# Side-chain swaps in a minibinder against MraZ

The target is the transcriptional regulator MraZ from Mycoplasmatota.

Target sequence: MVNIIYGQHSRNADDKNRVILPAAIRDYLGNKFMLSIGFDGNADLRTKEEFMRYINMLEDQSLFDKRARIITRSILGNSFEITLDSMNRMTLPKYIVEKLAIHKEIIFVGAGSLVEMWSKERFDNFEKEYSADDLAAIAQEISNK

Starting minibinder: QLMSPEEKRNMISTLKVFIRYIKFYQKMYKEFKKKAEGGDEEAAALAAAIEKILRDLKREFRRFLKFFLQALEDDERARRRRRQ

Modelled complex:
Amino acid sequence: MVNIIYGQHSRNADDKNRVILPAAIRDYLGNKFMLSIGFDGNADLRTKEEFMRYINMLEDQSLFDKRARIITRSILGNSFEITLDSMNRMTLPKYIVEKLAIHKEIIFVGAGSLVEMWSKERFDNFEKEYSADDLAAIAQEISNK
Amino acid sequence: QLMSPEEKRNMISTLKVFIRYIKFYQKMYKEFKKKAEGGDEEAAALAAAIEKILRDLKREFRRFLKFFLQALEDDERARRRRRQ
């Protein structure tokens, strides 16, 4: 069984917008993976296999729906294949740096088959939006008691 | 072995990511389901796709939650043994 990827990892981008992937995250994602713009001003990192699984769930509905296609197209149009260099660095396209508002510090958060990537500033704001009560209520709903 | 406050915070951060994604897709599901009740067959198809995504996400969440709760229980037992 593959280890569960979790927790926060902080890294700094260099002057050429390259960031070294934390070892646990690199071990999970490999040298080639997908980066997608998320819905809260973050990016999502997935293995290519997991990305295709995600897309295929949407495409299973495509025979009768242009709106499933619209969602899929939005995800695909905001997704990039990343290849790490020999130093295990990911070079961030300028578009990604601007969309994520990355200044220097980048936060990676593992969540099962998904890794989130945030600017430090946006991550700190995200951390303030959820209370322990919110977590407990949703966990109870999801856990099926 | 004792769980550090940092390790606990790291697990909580992962829980927050799961919850945010689940809440996002639940909101989308409700919106498309409502349109489907009005006869929009494309919205019905989207709701079905989102439902599959939610099932997978909830399954992963439950696995991680079980891991987290077990870690908390193990930590509590270790702390009691040290204080005796």
């Amino acid at each position: 069984m593959v280890n569960i990827i979790y927790g926060q990892h902080s890294r700094n981008a260099d002057d050429k917008n390259r960031v070294i992937l934390p070892a646990a995250i690199r071990d999970y994602l490999g040298n080639k993976f997908m980066l997608s713009i998320g819905f809260d001003g973050n990016a999502d990192l997935r293995t290519k296999e997991e990305f295709m699984r995600y897309i295929n769930m949407l495409e299973d509905q495509s025979l009768f729906d242009k709106r499933a296609r619209i969602i899929t197209r939005s995800i695909l149009g905001n997704s990039f294949e990343i290849t790490l260099d020999s130093m295990n660095r990911m070079t961030l396209p300028k578009y990604i740096v601007e969309k994520l508002a990355i200044h220097k510090e980048i936060i990676f958060v593992g969540a099962g088959s998904l890794v989130e990537m945030w600017s430090k500033e946006r991550f700190d704001n995200f951390e303030k939006e959820y209370s322990a009560d919110d977590l407990a209520a949703i966990a109870q709903e999801i856990s099926n008691k | 072995q004792l769980m550090s406050p940092e390790e606990k915070r790291n697990m909580i951060s992962t829980l927050k990511v799961f919850i945010r994604y689940i809440k996002f897709y639940q909101k989308m599901y409700k919106e498309f389901k409502k349109k489907a009740e009005g006869g929009d067959e494309e919205a019905a198809a989207l709701a079905a796709a989102i439902e599959k995504i939610l099932r997978d996400l909830k399954r992963e969440f439950r696995r991680f939650l079980k891991f987290f709760l077990q870690a908390l229980e193990d930590d509590e037992r270790a702390r009691r043994r040290r204080r005796q």

All structures and changes in binding described here are computed, and none has been confirmed by experiment.

## Met11→Trp

What does Met11→Trp do in the first helix of the starting binder, our incumbent?

Prediction: The modelled interaction gets weaker. Met11 rests against target Tyr6, whereas the mutant cannot be placed reliably on MraZ. A rigid indole may fit poorly where a flexible chain can adapt.

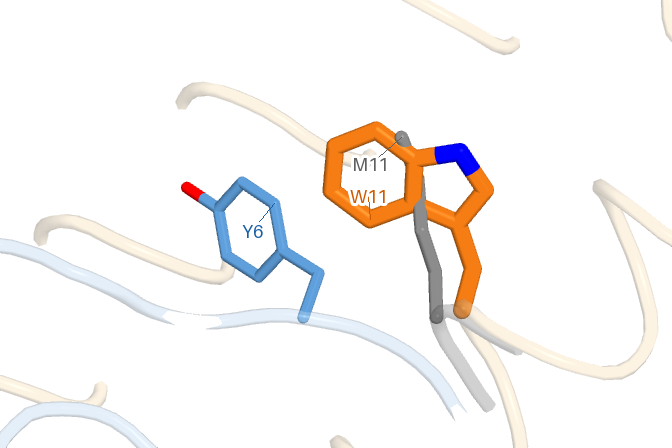
Met11→Trp beside target Tyr6, with the old side chain gray, the new one orange and target residues blue. Throughout, dashed lines are the polar contacts of just the one model drawn; only those that persist from model to model count as bonds in the text.

## Ala45→Gly

Does Ala45→Gly, in the binder's second helix, matter?

Prediction: The swap is predicted to be neutral, so the incumbent stays. Alanine leans on target Asp65, while glycine only grazes Asp65 and Gln61, and binder Glu42 stops packing against target Arg67. These contacts seem to contribute little.

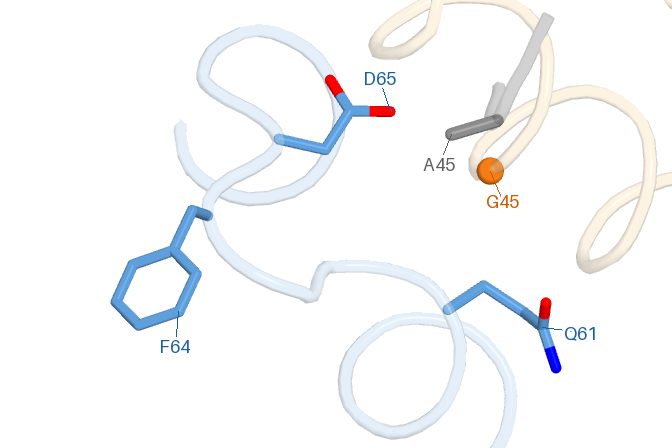
Ala45→Gly with target Gln61, Phe64 and Asp65.

## Ala49→Gln

How about Ala49→Gln, one turn further along?

Prediction: It is predicted to destabilize the complex. Ala49 nestles against target Leu58 and Gln61, and with glutamine the binding mode becomes uncertain. The longer, polar side chain may lack room.

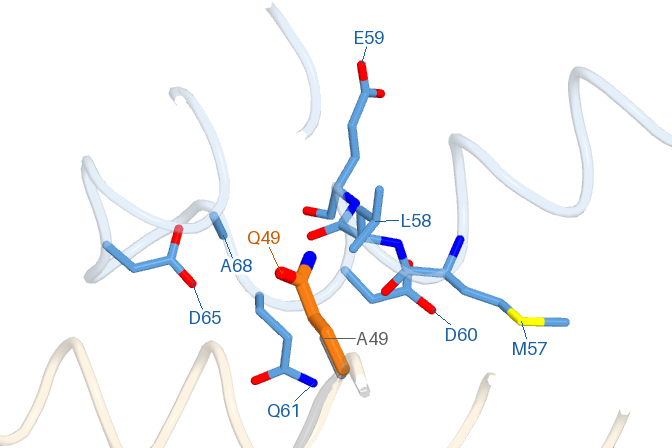
Ala49→Gln, overlaid on the earlier design's pose, near target Leu58, Gln61 and Asp65.

## Phe61→Tyr

What follows from adding a hydroxyl to the second helix with Phe61→Tyr?

Prediction: The modelled interaction is essentially unchanged, and the swap is not kept. Phenylalanine contacts target Ala139 and Ile142; tyrosine retains Ile142, while binder Arg63 picks up target Val2. Either ring appears acceptable on this nonpolar patch.

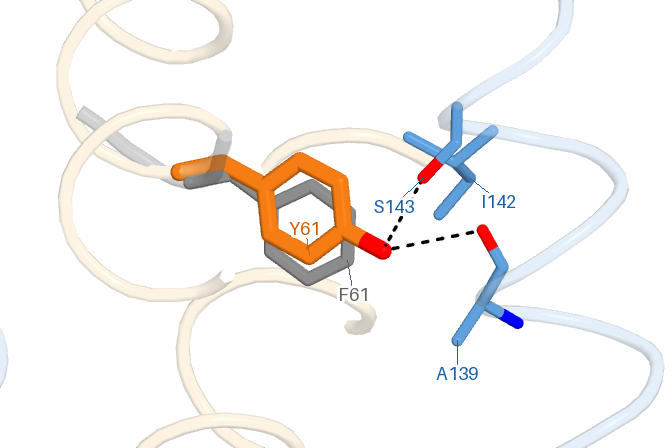
Phe61→Tyr with target Ala139, Ile142 and Ser143.

## Phe18→Trp

How does the first helix take Phe18→Trp?

Prediction: The swap is predicted to be deleterious. Phe18 sits against Ala111 in a target loop, but the mutant has no dependable docked position. The double ring may be too large to lie there.

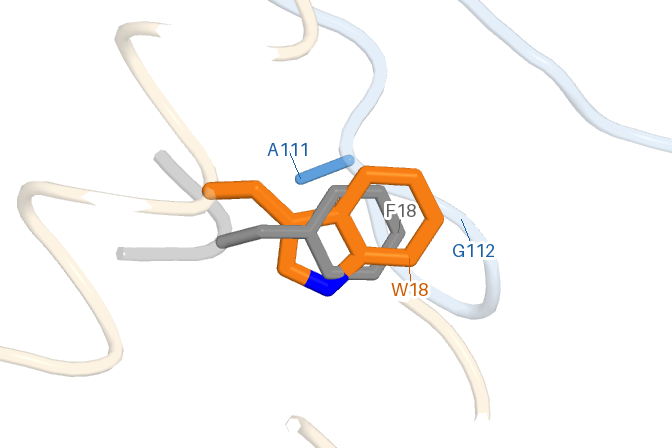
Phe18→Trp with target Ala111 and Gly112.

## Glu41→Asp + Arg62→Leu

What happens with Glu41→Asp + Arg62→Leu, both in the second helix?

Prediction: The modelled interaction weakens, and the binder's placement becomes unclear. Glu41 has no lasting target partner, and Arg62 only brushes target Ile142, Ser143 and Asn144. Such sparse contacts do not explain the loss, and neither swap is tested alone.

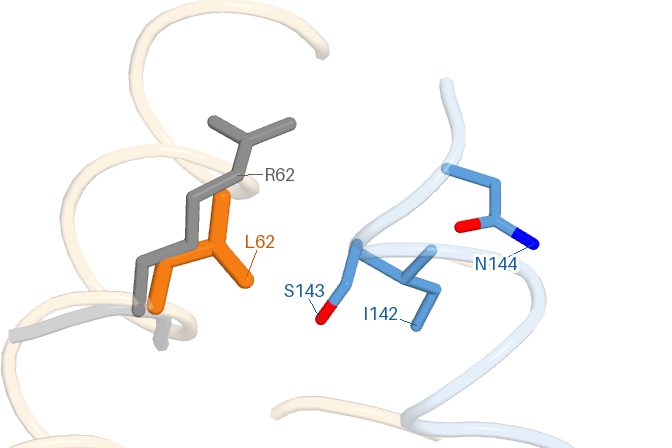
Arg62→Leu with target Ile142, Ser143 and Asn144.

## Phe64→His

What is the effect of Phe64→His in the second helix?

Prediction: It is predicted to destabilize the complex. Phe64 covers target Ile4 and Tyr6, and no trustworthy arrangement emerges with histidine. A smaller, more polar ring probably suits this hydrophobic surface less well.

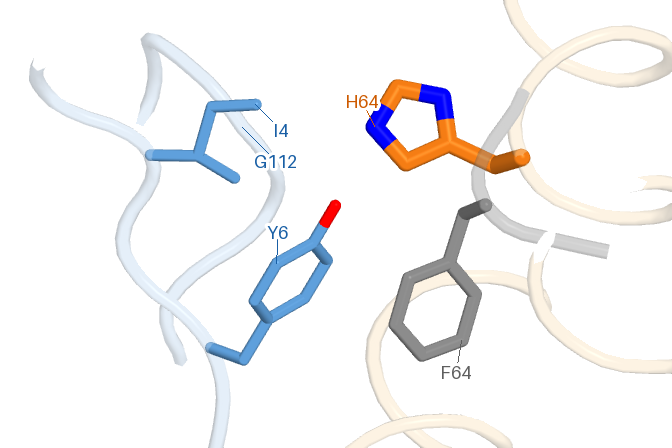
Phe64→His with target Ile4, Tyr6 and Gly112.

## Phe24→Tyr

Does Phe24→Tyr, in the first helix, make a difference?

Prediction: The swap is predicted to be neutral, and the incumbent stands. Both rings meet target Phe39, which likely explains the tolerance. Binder Lys35 is no longer near the like-charged target Arg67, without evident gain.

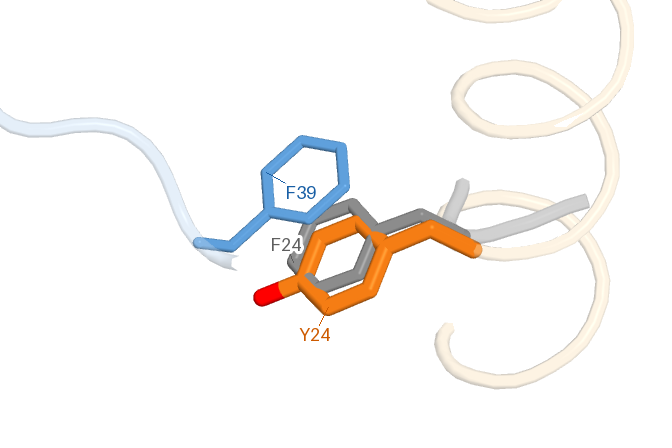
Phe24→Tyr with target Phe39.

## Lys16→Tyr + Phe32→Trp

How does the binder fare with Lys16→Tyr + Phe32→Trp in its first helix?

Prediction: The pair is predicted to be deleterious, leaving the docking unresolved. Lys16 forms a salt bridge with target Glu127, hydrogen-bonds to its backbone and touches Leu135; Phe32 has no steady target contact. Tyrosine cannot form that salt bridge, a plausible cost, though the tryptophan may also be responsible.

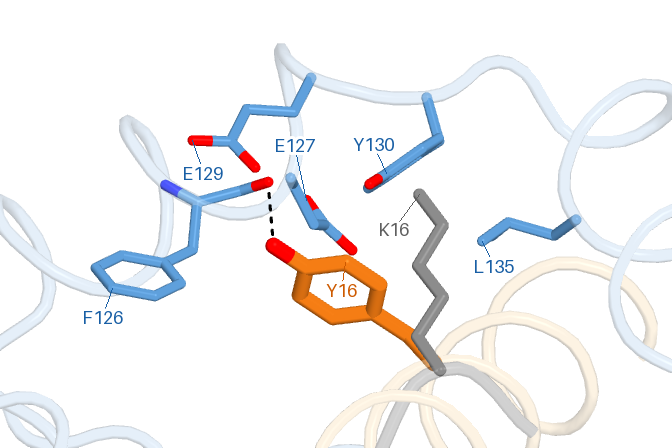
Lys16→Tyr with target Phe126, Glu127, Tyr130 and Leu135.

## Thr14→Leu + Leu46→Tyr

What comes of Thr14→Leu + Leu46→Tyr, one in each of the two helices?

Prediction: The modelled interaction gets weaker, with no convincing pose. Thr14 contacts target Tyr6 and Ala111 and hydrogen-bonds to the backbone of Gly7 and Gly110. Leu46 lies against target Arg67, Ala68 and Ile71. Losing threonine's hydroxyl or crowding in a tyrosine could each be to blame.

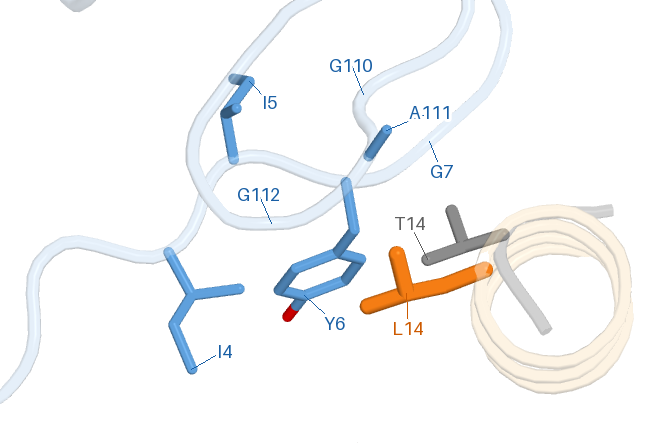
Thr14→Leu with target Tyr6, Gly7, Gly110 and Ala111.

## Phe67→Val

What does Phe67→Val do in the second helix?

Prediction: It is predicted to destabilize the complex. Phe67 shares target Ile4 and Tyr6 with binder Phe64, and the mutant's position on MraZ is uncertain. Valine is hydrophobic too, but may be too short to reach them.

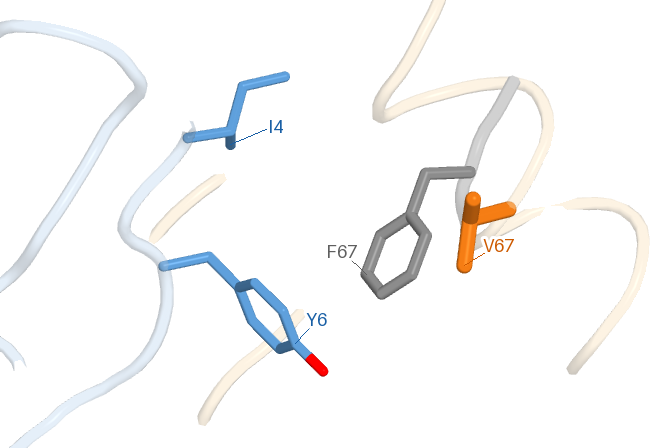
Phe67→Val with target Ile4 and Tyr6.

## Lys16→Arg

What about Lys16→Arg in the first helix?

Prediction: The swap is predicted to stabilize the complex, and this mutant becomes the incumbent. Arginine keeps the salt bridge to target Glu127 and the contact with Leu135, while the backbone hydrogen bond moves from Glu127 to Tyr130. Its longer reach and broad guanidinium group may serve both partners more comfortably.

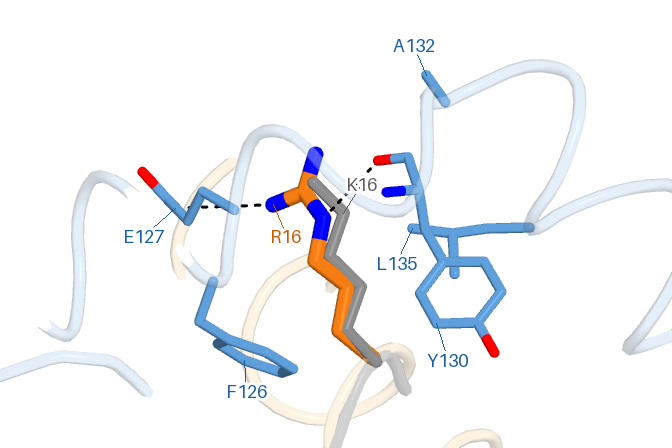
Lys16→Arg with target Phe126, Glu127, Tyr130 and Leu135.

## Met11→Asn + Leu65→Phe

How does the incumbent respond to Met11→Asn + Leu65→Phe, spanning both helices?

Prediction: The modelled interaction gets much weaker, and no reliable pose is found. Met11 packs against target Tyr6, while Leu65 just skims target Ala139 and Ser143. Short, polar asparagine may give up useful packing, or phenylalanine may be too bulky; the two effects cannot be separated.

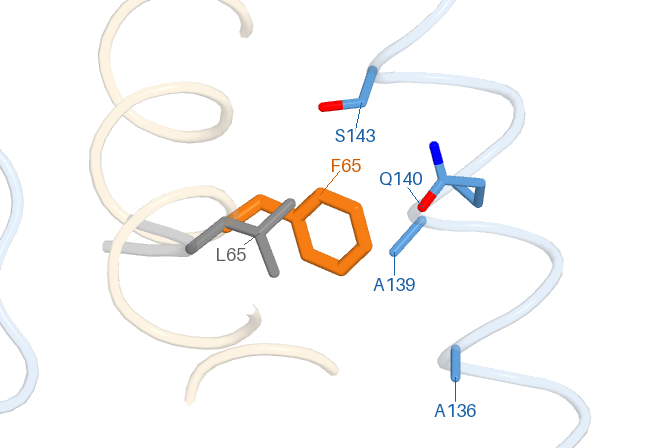
Leu65→Phe with target Ala136, Ala139, Gln140 and Ser143.

## Ala48→Asn

Does Ala48→Asn, in the second helix, shift the balance?

Prediction: It is predicted to be neutral and is not carried forward. Asparagine turns a glancing touch on target Gln61 into fuller contact. Meanwhile binder Leu46 loses target Ala68, and binder Arg59 comes near the like-charged target Arg53, so the changes may cancel.

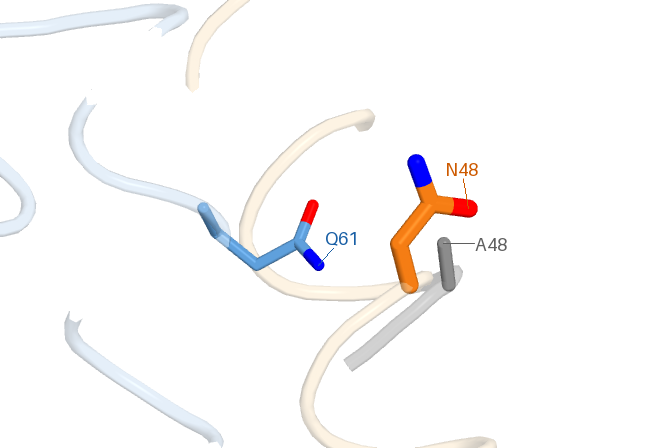
Ala48→Asn with target Gln61.

## Phe61→Val

Back in the second helix, what does Phe61→Val bring?

Prediction: The swap is predicted to be deleterious. The ring spans target Ala139 and Ile142, whereas the valine mutant cannot be docked with any certainty. Valine probably covers too little of this patch.

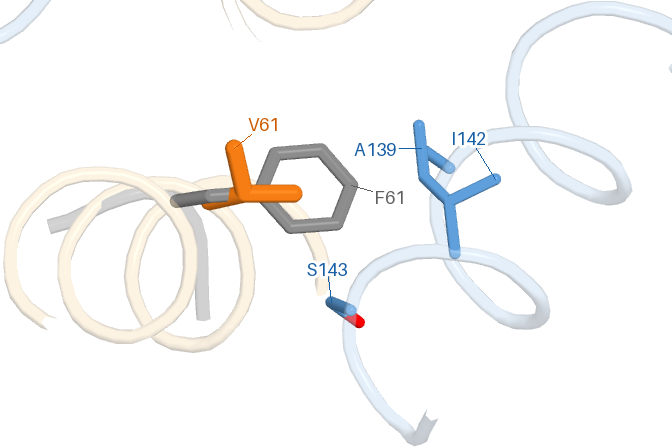
Phe61→Val with target Ala139, Ile142 and Ser143.

## Phe61→Ile

And Phe61→Ile, one carbon larger than valine?

Prediction: It is predicted to destabilize the complex greatly, again without a credible pose. Since tyrosine is tolerated and both β-branched residues are not, target Ala139 and Ile142 seem to favor a ring over hydrophobicity alone. The contacts do not explain why isoleucine fares worse than valine.

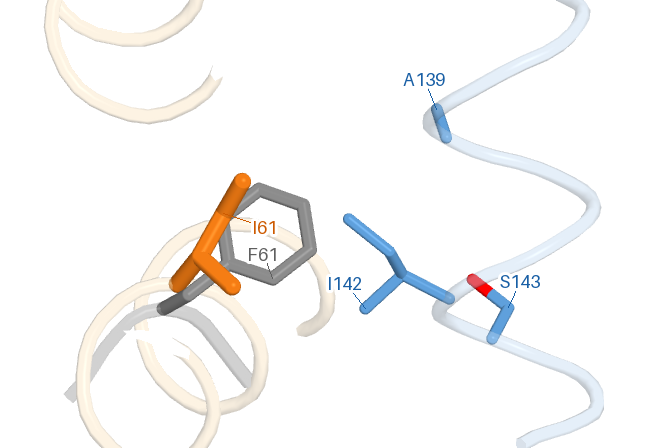
Phe61→Ile with target Ala139, Ile142 and Ser143.

## Arg20→Lys

What happens with Arg20→Lys in the first helix?

Prediction: The modelled interaction gets stronger, making this the new incumbent. Arginine forms salt bridges with target Asp40 and Glu116 and contacts Trp118 and Phe126. Lysine keeps Glu116 and Phe126, loses the other two and adds Phe39.

Nearby, binder Arg16, Val17 and Ile19 gain packing against target Tyr130, Phe126 and Ile142, respectively, although binder Ile53 loses target Met57. The slimmer cation may let the first helix settle more snugly.

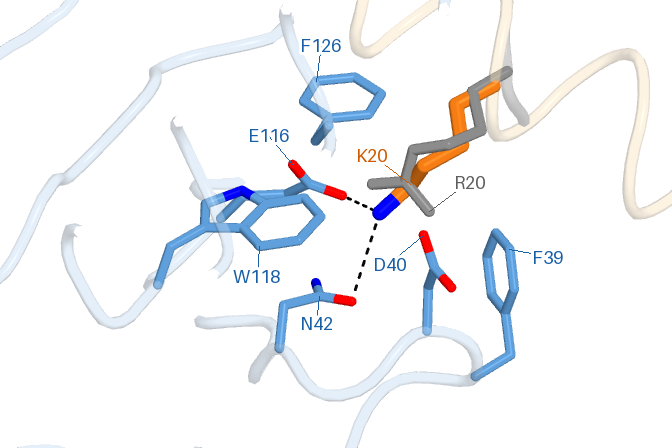
Arg20→Lys with target Phe39, Asp40, Glu116, Trp118 and Phe126.

## Tyr21→Arg + Leu65→Val

How does Tyr21→Arg + Leu65→Val, one swap in each helix, turn out?

Prediction: The pair is predicted to be highly beneficial, and the mutant takes over as incumbent. Tyr21 hydrogen-bonds to target Asp44 and Glu116; arginine forms salt bridges with both, keeping Leu114 but giving up Phe39 and lying near the positive Arg46. Leu65 contacts target Ala139 in the previous incumbent, whereas valine merely brushes Ser143.

Binder Thr14 and Val17 also lose target Ala111, and binder Lys20 loses target Phe39. Pairing a cation with two carboxylates is an attractive explanation for the gain, but neither swap is isolated.

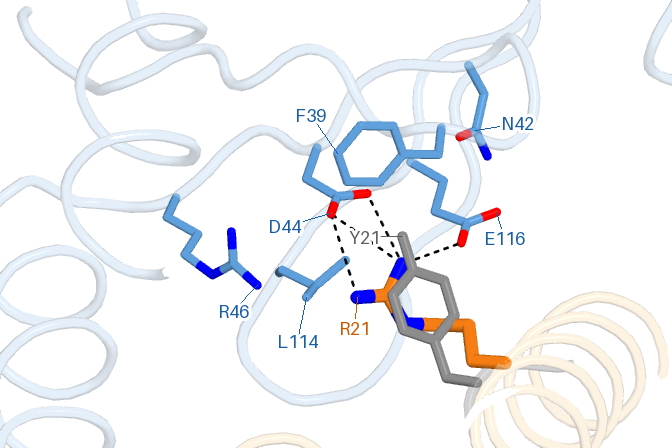
Tyr21→Arg with target Phe39, Asp44, Arg46, Leu114 and Glu116.

## Lys52→Arg

What does Lys52→Arg do in the second helix?

Prediction: The modelled interaction stays about the same, so the incumbent remains. Lysine hardly reaches target Met57 and Leu58, while arginine hydrogen-bonds to the Met57 backbone, and binder Glu60 gains a salt bridge with target Arg53. New polar contacts may only repay the cost of displacing water.

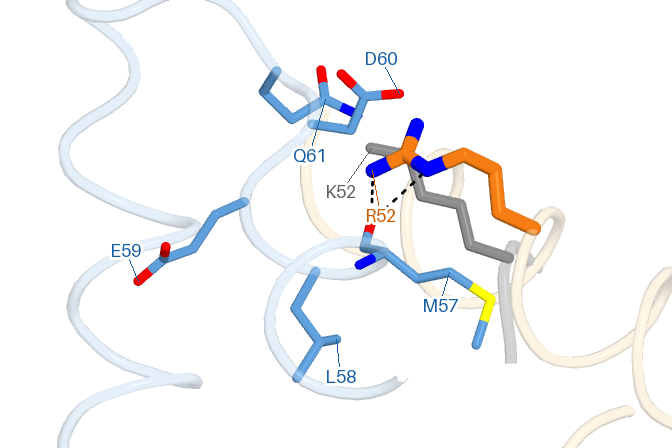
Lys52→Arg with target Met57, Leu58 and Gln61.

## The resulting design

The best design carries Lys16→Arg + Arg20→Lys + Tyr21→Arg + Leu65→Val. It is predicted to bind far more strongly than the starting binder, with a confidently modelled interface.

Final sequence: QLMSPEEKRNMISTLRVFIKRIKFYQKMYKEFKKKAEGGDEEAAALAAAIEKILRDLKREFRRFVKFFLQALEDDERARRRRRQ

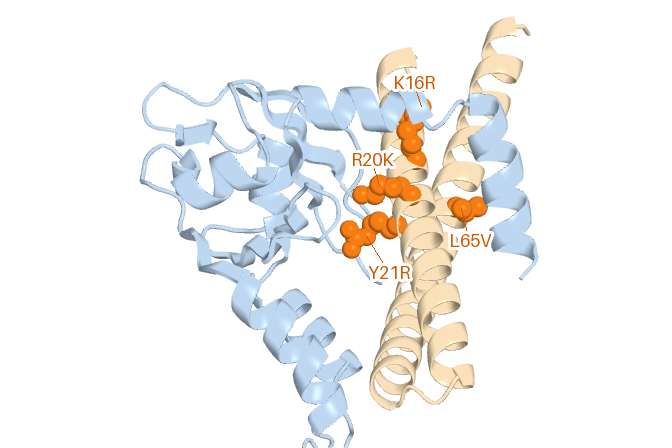
The whole final complex, with the target pale blue, the binder pale orange and side chains that differ from the start as orange spheres.

## What MraZ wants from a binder

The predictions favor positive side chains on the binder's first helix, each suited to its site. In the final model, Arg16 pairs with target Glu127, Lys20 with Asp40 and Glu116, and Arg21 with Asp44 and Glu116. Arginine is preferred to lysine at 16, and the reverse holds at 20. Support for Arg21 is shared with Val65.

Around these charges, the models favor keeping binder Met11, Phe64 and Phe67 against target Tyr6, Phe18 against Ala111, and an aromatic ring at 61 against Ile142. Binder position 24 accepts phenylalanine or tyrosine beside target Phe39, and alanine is preferred to glutamine at 49. Binder Thr14 bonds to the target backbone and seems worth keeping, though it is never changed alone.

The predictions argue against tryptophan at binder positions 11 and 18, valine or isoleucine at 61, histidine at 64 and valine at 67. Extra contacts from Asn48 or Arg52 bring no predicted gain.